Nanobody mutants against a Paenibacillus endonuclease

Target, a group I intron-associated PD-(D/E)XK endonuclease from Paenibacillus: MASESSNIGTHSELRVATALLANGYEVSKPFAPEVYDLSVRDPRNGEHFRVQVKTARYRERENRQPAWVIDARKSNGEAYTPEEAEYIAGVTEDGVYLIPNTGQIEYWARPDLIDSKWTRVEEAYQRQV

Starting nanobody (both chains numbered sequentially): EVQLQASGGGLVQAGGSLRLSCAASGSLSGAKSVAWYRQSPGKERELVAKSQLFMRIYADSVKGRFTISNDAAKNTVDLQMNSLKPEDTAVYYCNAVLGPFPGDDGPPEDVWGQGTQVTVSS

Here is the predicted structure of the unmutated complex.
């Protein structure tokens, strides 16, 4: 039986893949383990991007508004480099978000600013252009 | 501070093409989005095309005619405008939204360039 944490991570990855598919992207996952989770191709222009998926955590803070936090550390404690994955995908209760990988170990967004700070990927199927 | 400079406007006949370019004084590699907006006299500024990470978003009125593209080597964001119509006549502005910052849960920074006039004659 898979662990709950493994199921949550897999669910987040599928949610990101489903959202990208709903927006007309081609989505692949490498068979062999890689640093990134998903390879994404835009069939409209042929561009490719690699995406690392993270489940965001909702953090209550003393004397501050709560925030969504994405922990983008590798197992060795270092950040993913932009060359390893061009984007980080963050999964929250409210949606799927994309963030340019600037080499940070953490990404923070208040709920009232999340759509202005991060890019939402709509999960409902979108009409293709 | 990043500064944006739009160029490539001019006068063109209906059915013609133009290529606008937005040059940045600093790196755009970490930008949330870069975009082109336009404004006709007496109207509000409207989105024309946005490059949001690897996604491309277009106003309905320009879909299939306009293409936004990034050139990392030149640090520019271009707007290729084909099959131009008189209704496309406007001042075109480029925009970049910069962020996110480490540990910062605050708002991103909005940067605007000066406009470039596009005039399409019938």
């Amino acid at each position: 039986m898979a662990s709950e944490s493994s199921n949550i991570g897999t669910h987040s990855e599928l949610r990101v893949a489903t959202a990208l598919l709903a927006n007309g992207y081609e989505v692949s996952k490498p068979f062999a383990p890689e640093v990134y989770d998903l390879s994404v191709r835009d069939p409209r222009n042929g561009e490719h991007f690699r995406v690392q998926v993270k489940t965001a955590r909702y953090r209550e803070r003393e004397n501050r508004q709560p925030a969504w936090v994405i922990d983008a550390r590798k197992s060795n404690g270092e950040a993913y480099t932009p060359e390893e994955a061009e984007y980080i995908a963050g999964v929250t209760e409210d949606g799927v978000y994309l963030i340019p990988n600037t080499g940070q170990i953490e990404y923070w967004a208040r709920p009232d600013l999340i759509d202005s700070k991060w890019t939402r990927v709509e999960e409902a199927y979108q009409r293709q252009v | 501070e990043v500064q944006l400079q739009a160029s490539g406007g001019g006068l063109v006949q209906a059915g013609g093409s133009l290529r606008l370019s937005c040059a940045a004084s600093g790196s755009l590699s970490g930008a949330k989005s870069v975009a082109w907006y336009r404004q006709s006299p007496g109207k509000e500024r409207e989105l024309v095309a946005k490059s949001q990470l690897f996604m491309r978003i277009y106003a309905d009125s320009v879909k299939g005619r306009f293409t936004i593209s990034n050139d990392a080597a030149k640090n520019t964001v271009d707007l290729q405008m084909n099959s131009l119509k008189p209704e496309d006549t406007a001042v075109y502005y480029c925009n970049a939204v910069l962020g996110p910052f480490p540990g910062d849960d605050g708002p991103p920074e909005d940067v605007w360039g000066q406009g470039t006039q596009v005039t399409v004659s019938s």

All structures and changes in binding came from computation, and none was measured.

Mutant 1. Asp104 to Pro, in CDR3, conferred no predicted change in binding relative to the starting sequence. Asp104 had hydrogen-bonded to the target's Lys117 through backbone, a role that passed to the binder's Gly103. The proline rested against target Arg61 and Trp108 and formed a main-chain hydrogen bond with Arg110. Binder Asp105 traded its packing against that arginine for a salt bridge, while binder Pro102 left target Gln104. These changes apparently balanced, and the mutation was not kept.

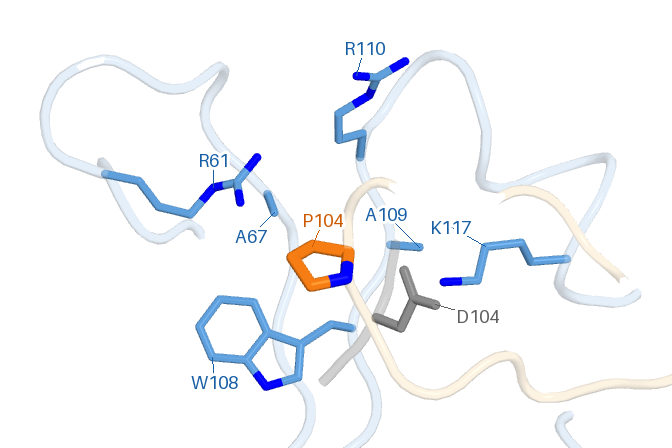
Asp104 to Pro near target Arg61, Trp108, Arg110 and Lys117, with the old binder overlaid on the new pose (old side chain gray, new orange, target blue). Here and below, any dashes link polar atoms that lie close in one sampled model; the text follows the consensus of the predictions, so the two can differ.

Mutant 2. The variant with Phe54 to Leu in CDR2 and Pro108 to Leu in CDR3 was expected to bind more weakly than the parent sequence. Phe54 had sat among the target's Leu20, Tyr25, Val40, Phe49, Tyr87 and Leu98, and Pro108 against its Ser116 and Lys117. The mutant could not be placed reliably. Leucine may have underfilled the hydrophobic pocket, but the second mutation could also have contributed.

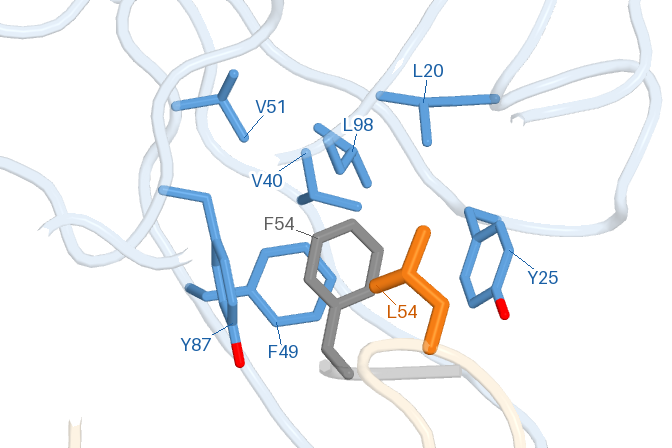
Phe54 to Leu among target Leu20, Tyr25, Phe49 and Tyr87.

Mutant 3. Leu53 to Tyr, Phe54 to Tyr and Asp104 to Trp together weakened predicted binding. Leu53 had lain against target Tyr87, Leu98, Ile99, Pro100 and Thr119, and the new contacts were uncertain. Crowding at 53 or a buried hydroxyl at 54 was plausible, although neither could be separated from the tryptophan's effect.

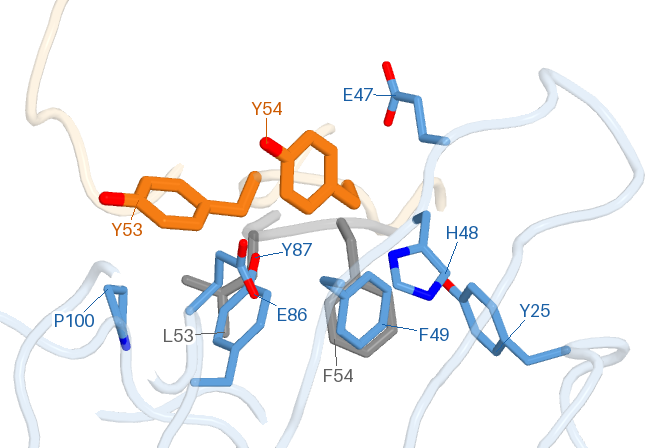
Leu53 to Tyr and Phe54 to Tyr near target Tyr25, Phe49 and Tyr87.

Mutant 4. With Ala31 to Ile in CDR1, Gln52 to Tyr and Phe54 to Leu, the modelled hold on the target was looser than the parent's. Ala31 had grazed target Pro100, and Gln52 had leaned on target Thr119. No dependable pose emerged. Sharing Leu54 with mutant 2 cast suspicion on the loss of the ring, without isolating it.

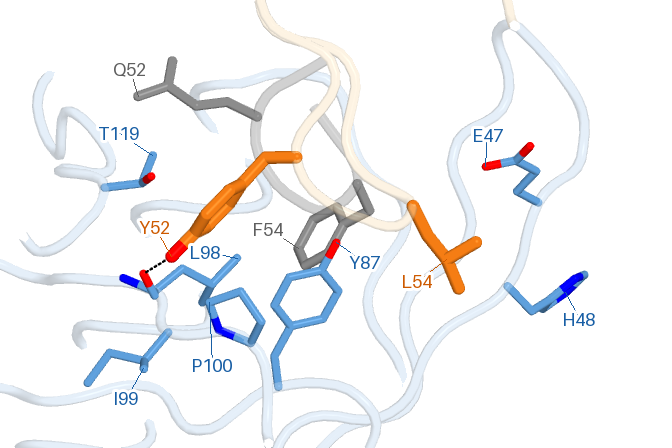
Gln52 to Tyr and Phe54 to Leu near target Tyr87, Leu98 and Thr119.

Mutant 5. Leu53 to Gly with Phe101 to Tyr conferred improved predicted binding. Glycine gave up the leucine's packing but made a backbone hydrogen bond to target Tyr87, perhaps because its flexibility let CDR2 settle against that strand. Position 101, in CDR3, shifted from brushing target Gln104 to brushing Lys117, and binder Lys32 lost its hydrogen bond to the backbone of target Trp118. Neither mutation could be credited alone. This became the parent sequence.

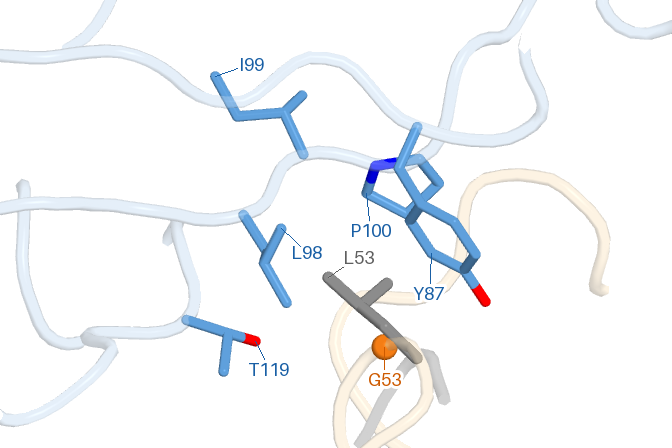
Leu53 to Gly beside target Tyr87, Leu98 and Pro100.

Mutant 6. The Pro102 to Ser variant was expected to bind more strongly than its parent. Proline had packed against target Gln104, whereas serine only skimmed it, so the contacts did not explain the gain. Removing the ring may have relaxed the CDR3 backbone. The mutation was carried forward.

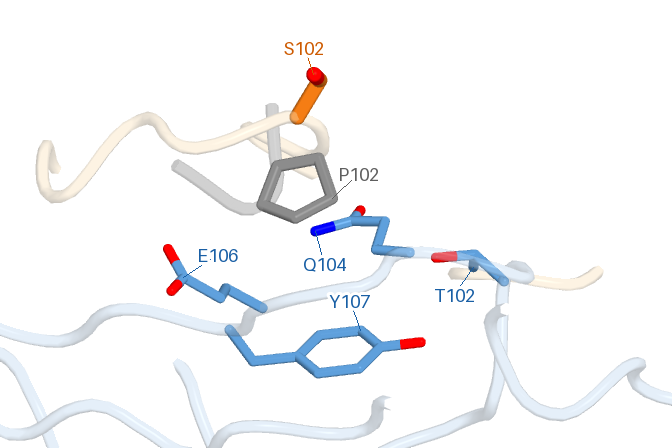
Pro102 to Ser near target Gln104 and Tyr107.

Mutant 7. Ser102 to Gly preserved predicted binding. A backbone hydrogen bond to target Gln104 replaced the light touch. The serine hydroxyl thus seemed dispensable, consistent with the earlier gain having come from removing proline. Serine stayed.

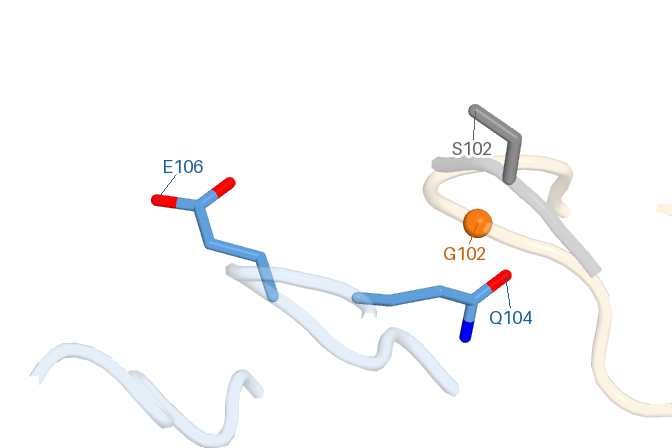
Ser102 to Gly near target Gln104 and Glu106.

Mutant 8. With Phe54 to Ile, the computed hold was far looser than the parent's. The ring had filled the target pocket lined by Tyr25, Phe49, Tyr87 and their aliphatic neighbours, and without it no convincing complex was found. This single mutation suggested that hydrophobicity alone was insufficient and that the pocket needed a broad, flat side chain, in keeping with both Leu54 mutants.

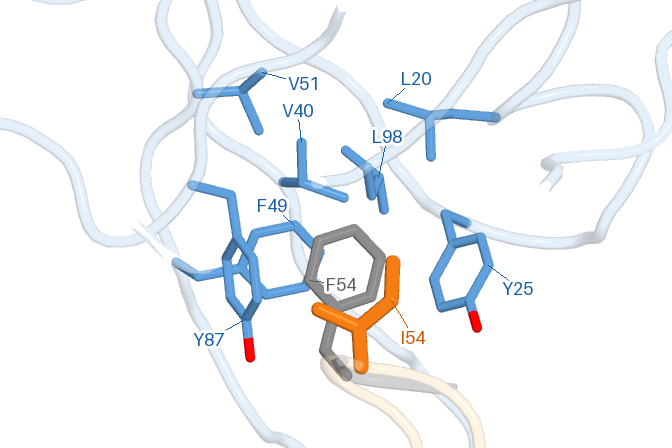
Phe54 to Ile among target Tyr25, Val40, Phe49 and Leu98.

Mutant 9. Tyr101 to Ser with Gly103 to Trp conferred no appreciable change in predicted binding. In the parent, Tyr101 now had a backbone hydrogen bond to target Gln104, whereas serine made no lasting contact. Gly103 had grazed target Gln104 and Trp108, and the tryptophan merely grazed Arg64, so its bulk apparently went unused. Neither mutation was kept.

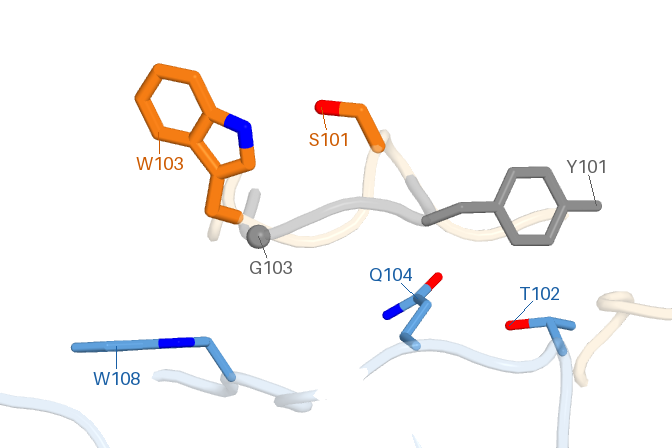
Tyr101 to Ser and Gly103 to Trp near target Thr102, Gln104 and Trp108.

Mutant 10. The Pro107 to Phe variant, in CDR3, was expected to bind more weakly than the parent. Proline had rested on the target's helical Leu113, but phenylalanine found no stable partner. Binder Asp104 gained salt bridges to target Arg61 and Arg64 while losing its bond to Lys117, and binder Lys32 came off target Trp118. The proline probably helped shape the loop, and the new ion pairs did not compensate. It was retained.

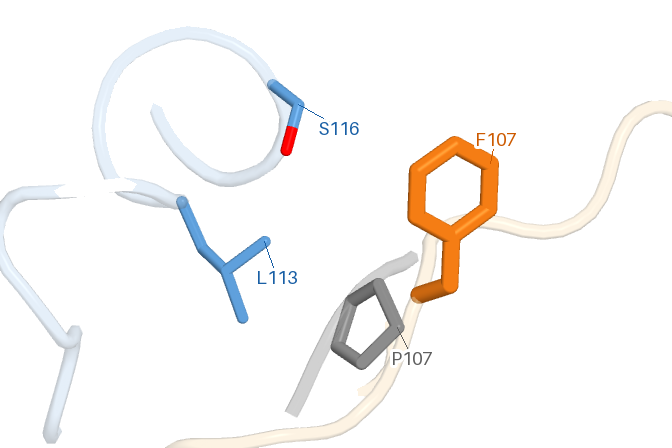
Pro107 to Phe near target Leu113 and Ser116.

Mutant 11. Asp104 to Asn with Asp105 to Asn greatly weakened predicted binding. Asp105 had formed a salt bridge with target Arg61 and packed against Arg110, and the mutant's pose was unresolved. The amides kept the size but removed the charge facing these arginines. Since mutant 1 had tolerated losing Asp104, Asp105 was the likelier cause, though losing both charges may have mattered.

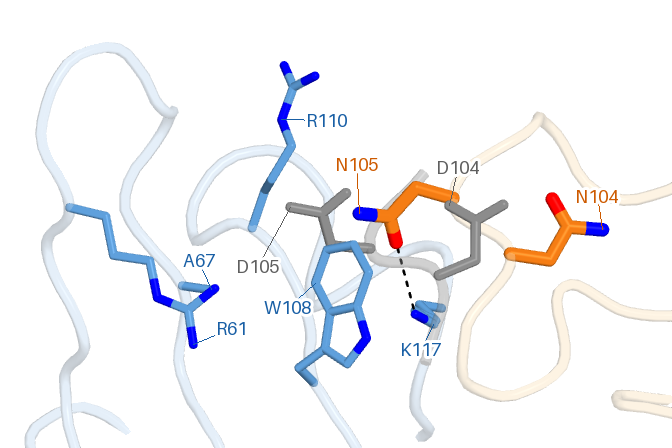
Asp104 to Asn and Asp105 to Asn near target Arg61, Arg110 and Lys117.

Mutant 12. With Ser102 to Thr, Asp105 to Tyr and Gly106 to Tyr, the modelled hold was much looser than the parent's. Ser102 had only skimmed target Gln104, and Gly106 had skimmed Leu113 and Lys117. No trustworthy pose was obtained. Loss of the Asp105 salt bridge again offered an explanation, but added bulk could not be excluded.

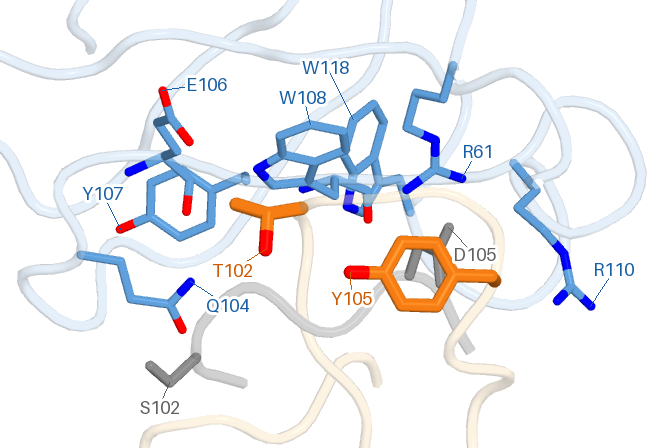
Ser102 to Thr and Asp105 to Tyr near target Arg61, Gln104 and Arg110, with the variant overlaid on the earlier pose.

Mutant 13. Asp104 to Phe with Gly106 to Asp left predicted binding unchanged. Phenylalanine exchanged the bond to target Lys117 for packing on Trp108, and Asp106 stayed as peripheral as the glycine. Binder Asp105 gained a salt bridge to target Arg110. Position 104 again appeared not to require an acid. The parent was kept.

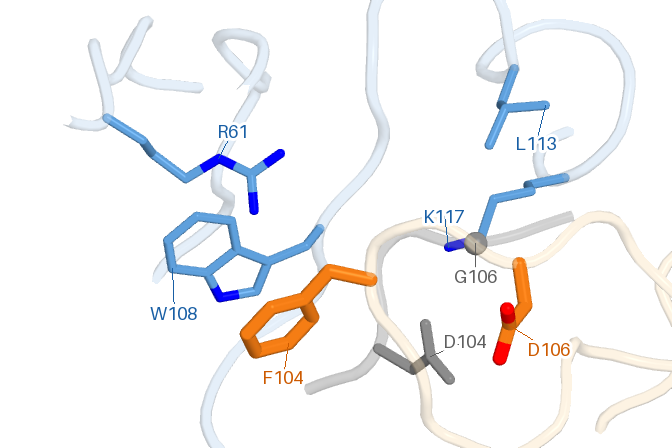
Asp104 to Phe and Gly106 to Asp near target Trp108, Leu113 and Lys117.

Mutant 14. The Tyr101 to Arg variant was expected to bind on par with the parent. Its backbone hydrogen bond to target Gln104 faded to a light touch, while binder Ser102 packed against that glutamine. As in mutant 9, the ring seemed to contribute little in this loop arrangement. Tyrosine stayed.

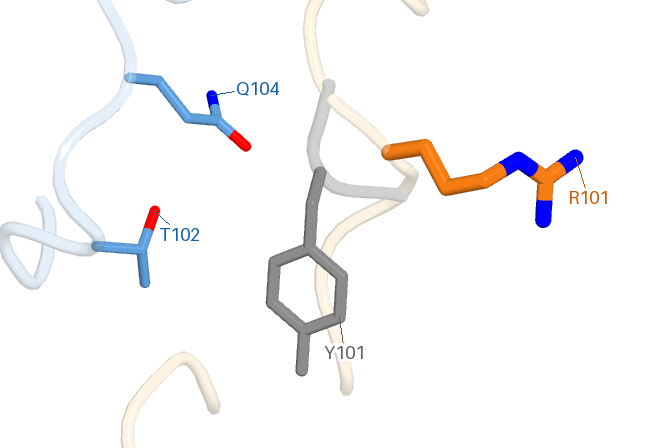
Tyr101 to Arg near target Thr102 and Gln104.

Mutant 15. Gly99 to Pro, Asp104 to Pro and Gly106 to Lys together strengthened predicted binding. Pro104 nestled against target Arg61, Ala67, Trp108 and Ala109 and made a main-chain hydrogen bond with Arg110. Binder Gly103 took over the bond to target Lys117, and Asp105 switched from packing on Arg110 to a salt bridge with it. Position 99 still lacked a steady contact, and 106 remained marginal. The prolines may have stiffened CDR3 in a favorable shape, but Pro104 alone had made no difference in the starting sequence, so the gain belonged to the set. All three were carried forward.

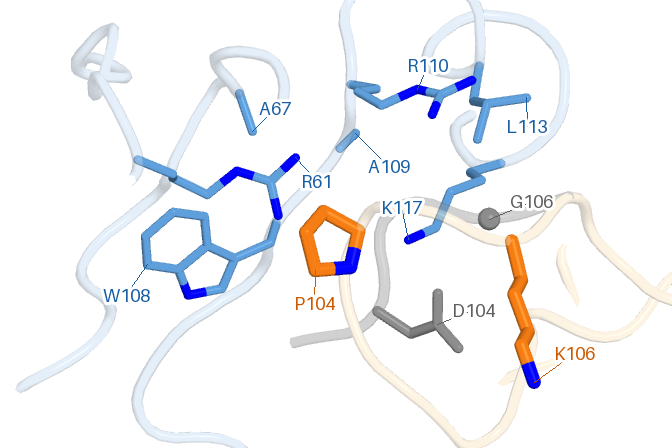
Asp104 to Pro and Gly106 to Lys near target Arg61, Trp108, Arg110 and Leu113, with the old binder overlaid on the new pose.

Mutant 16. With Ser29 to Thr in CDR1, the computed hold was neither firmer nor looser than the parent's. Serine had just reached target Pro100 and Thr102, and threonine made no persistent contact. Little seemed to depend on this edge position, and serine stayed.

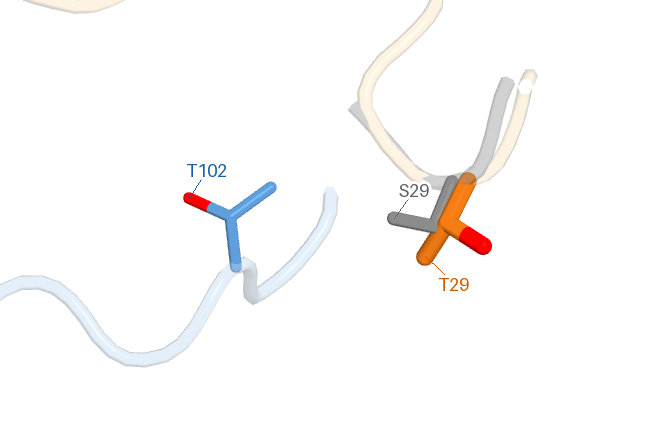
Ser29 to Thr near target Thr102.

Mutant 17. Pro100 to Asp, in CDR3, conferred improved predicted binding. Packing against target Lys117 gave way to a backbone hydrogen bond with it, and binder Tyr101 gained packing against target Ile99, Pro100 and Thr102. Removing the proline may have let the loop seat its tyrosine. An acid might also suit the nearby lysine, although no salt bridge appeared. The mutation was kept.

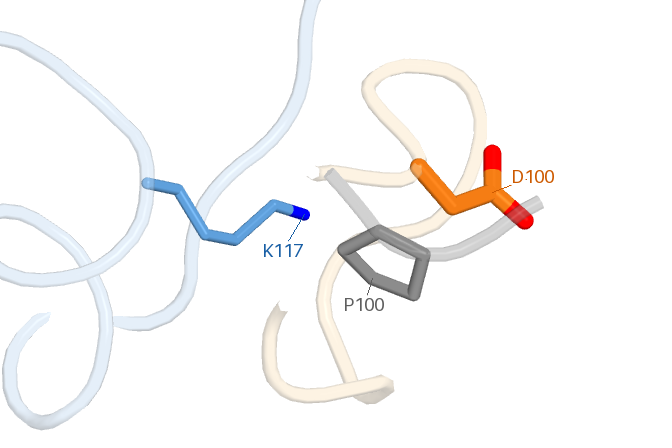
Pro100 to Asp beside target Lys117.

Mutant 17 was the best design overall, with a confidently modelled interface and far stronger predicted binding than the start. It carried Leu53 to Gly, Gly99 to Pro, Pro100 to Asp, Phe101 to Tyr, Pro102 to Ser, Asp104 to Pro and Gly106 to Lys.

Final sequence: EVQLQASGGGLVQAGGSLRLSCAASGSLSGAKSVAWYRQSPGKERELVAKSQGFMRIYADSVKGRFTISNDAAKNTVDLQMNSLKPEDTAVYYCNAVLPDYSGPDKPPEDVWGQGTQVTVSS

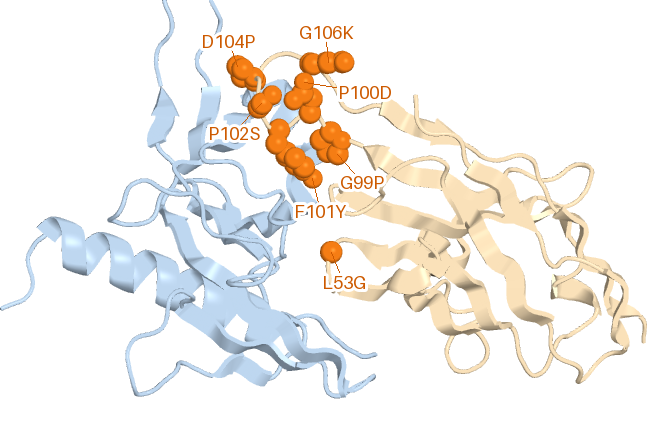
The final complex, with the target pale blue, the binder pale orange and side chains differing from the start as orange spheres.

The predictions favored two anchors on the binder: Phe54 in the target's hydrophobic pocket, and an acidic Asp105 facing its Arg61 and Arg110. Around them, binder Lys32 hydrogen-bonded to the backbone of target Asp115, Gln52 rested on Thr119, Met55 rested on Tyr25, and Arg56 paired with Glu47, although none was varied alone.

In CDR3, the predictions appeared to reward backbone shape. They favored Asp over Pro at 100, Ser or Gly over Pro at 102, and Pro over Phe at 107. Gly53 and the prolines at 99 and 104 were favored only within combinations. In the final model, binder Tyr101 packed against target residues including Tyr107 and Trp118, and both it and Pro104 bonded to the target's main chain, at Trp108 and Arg110 respectively. The predictions argued against replacing Phe54, especially with an aliphatic side chain, against removing the charge at 105, and against adding bulk to CDR3 without a surface for it to meet.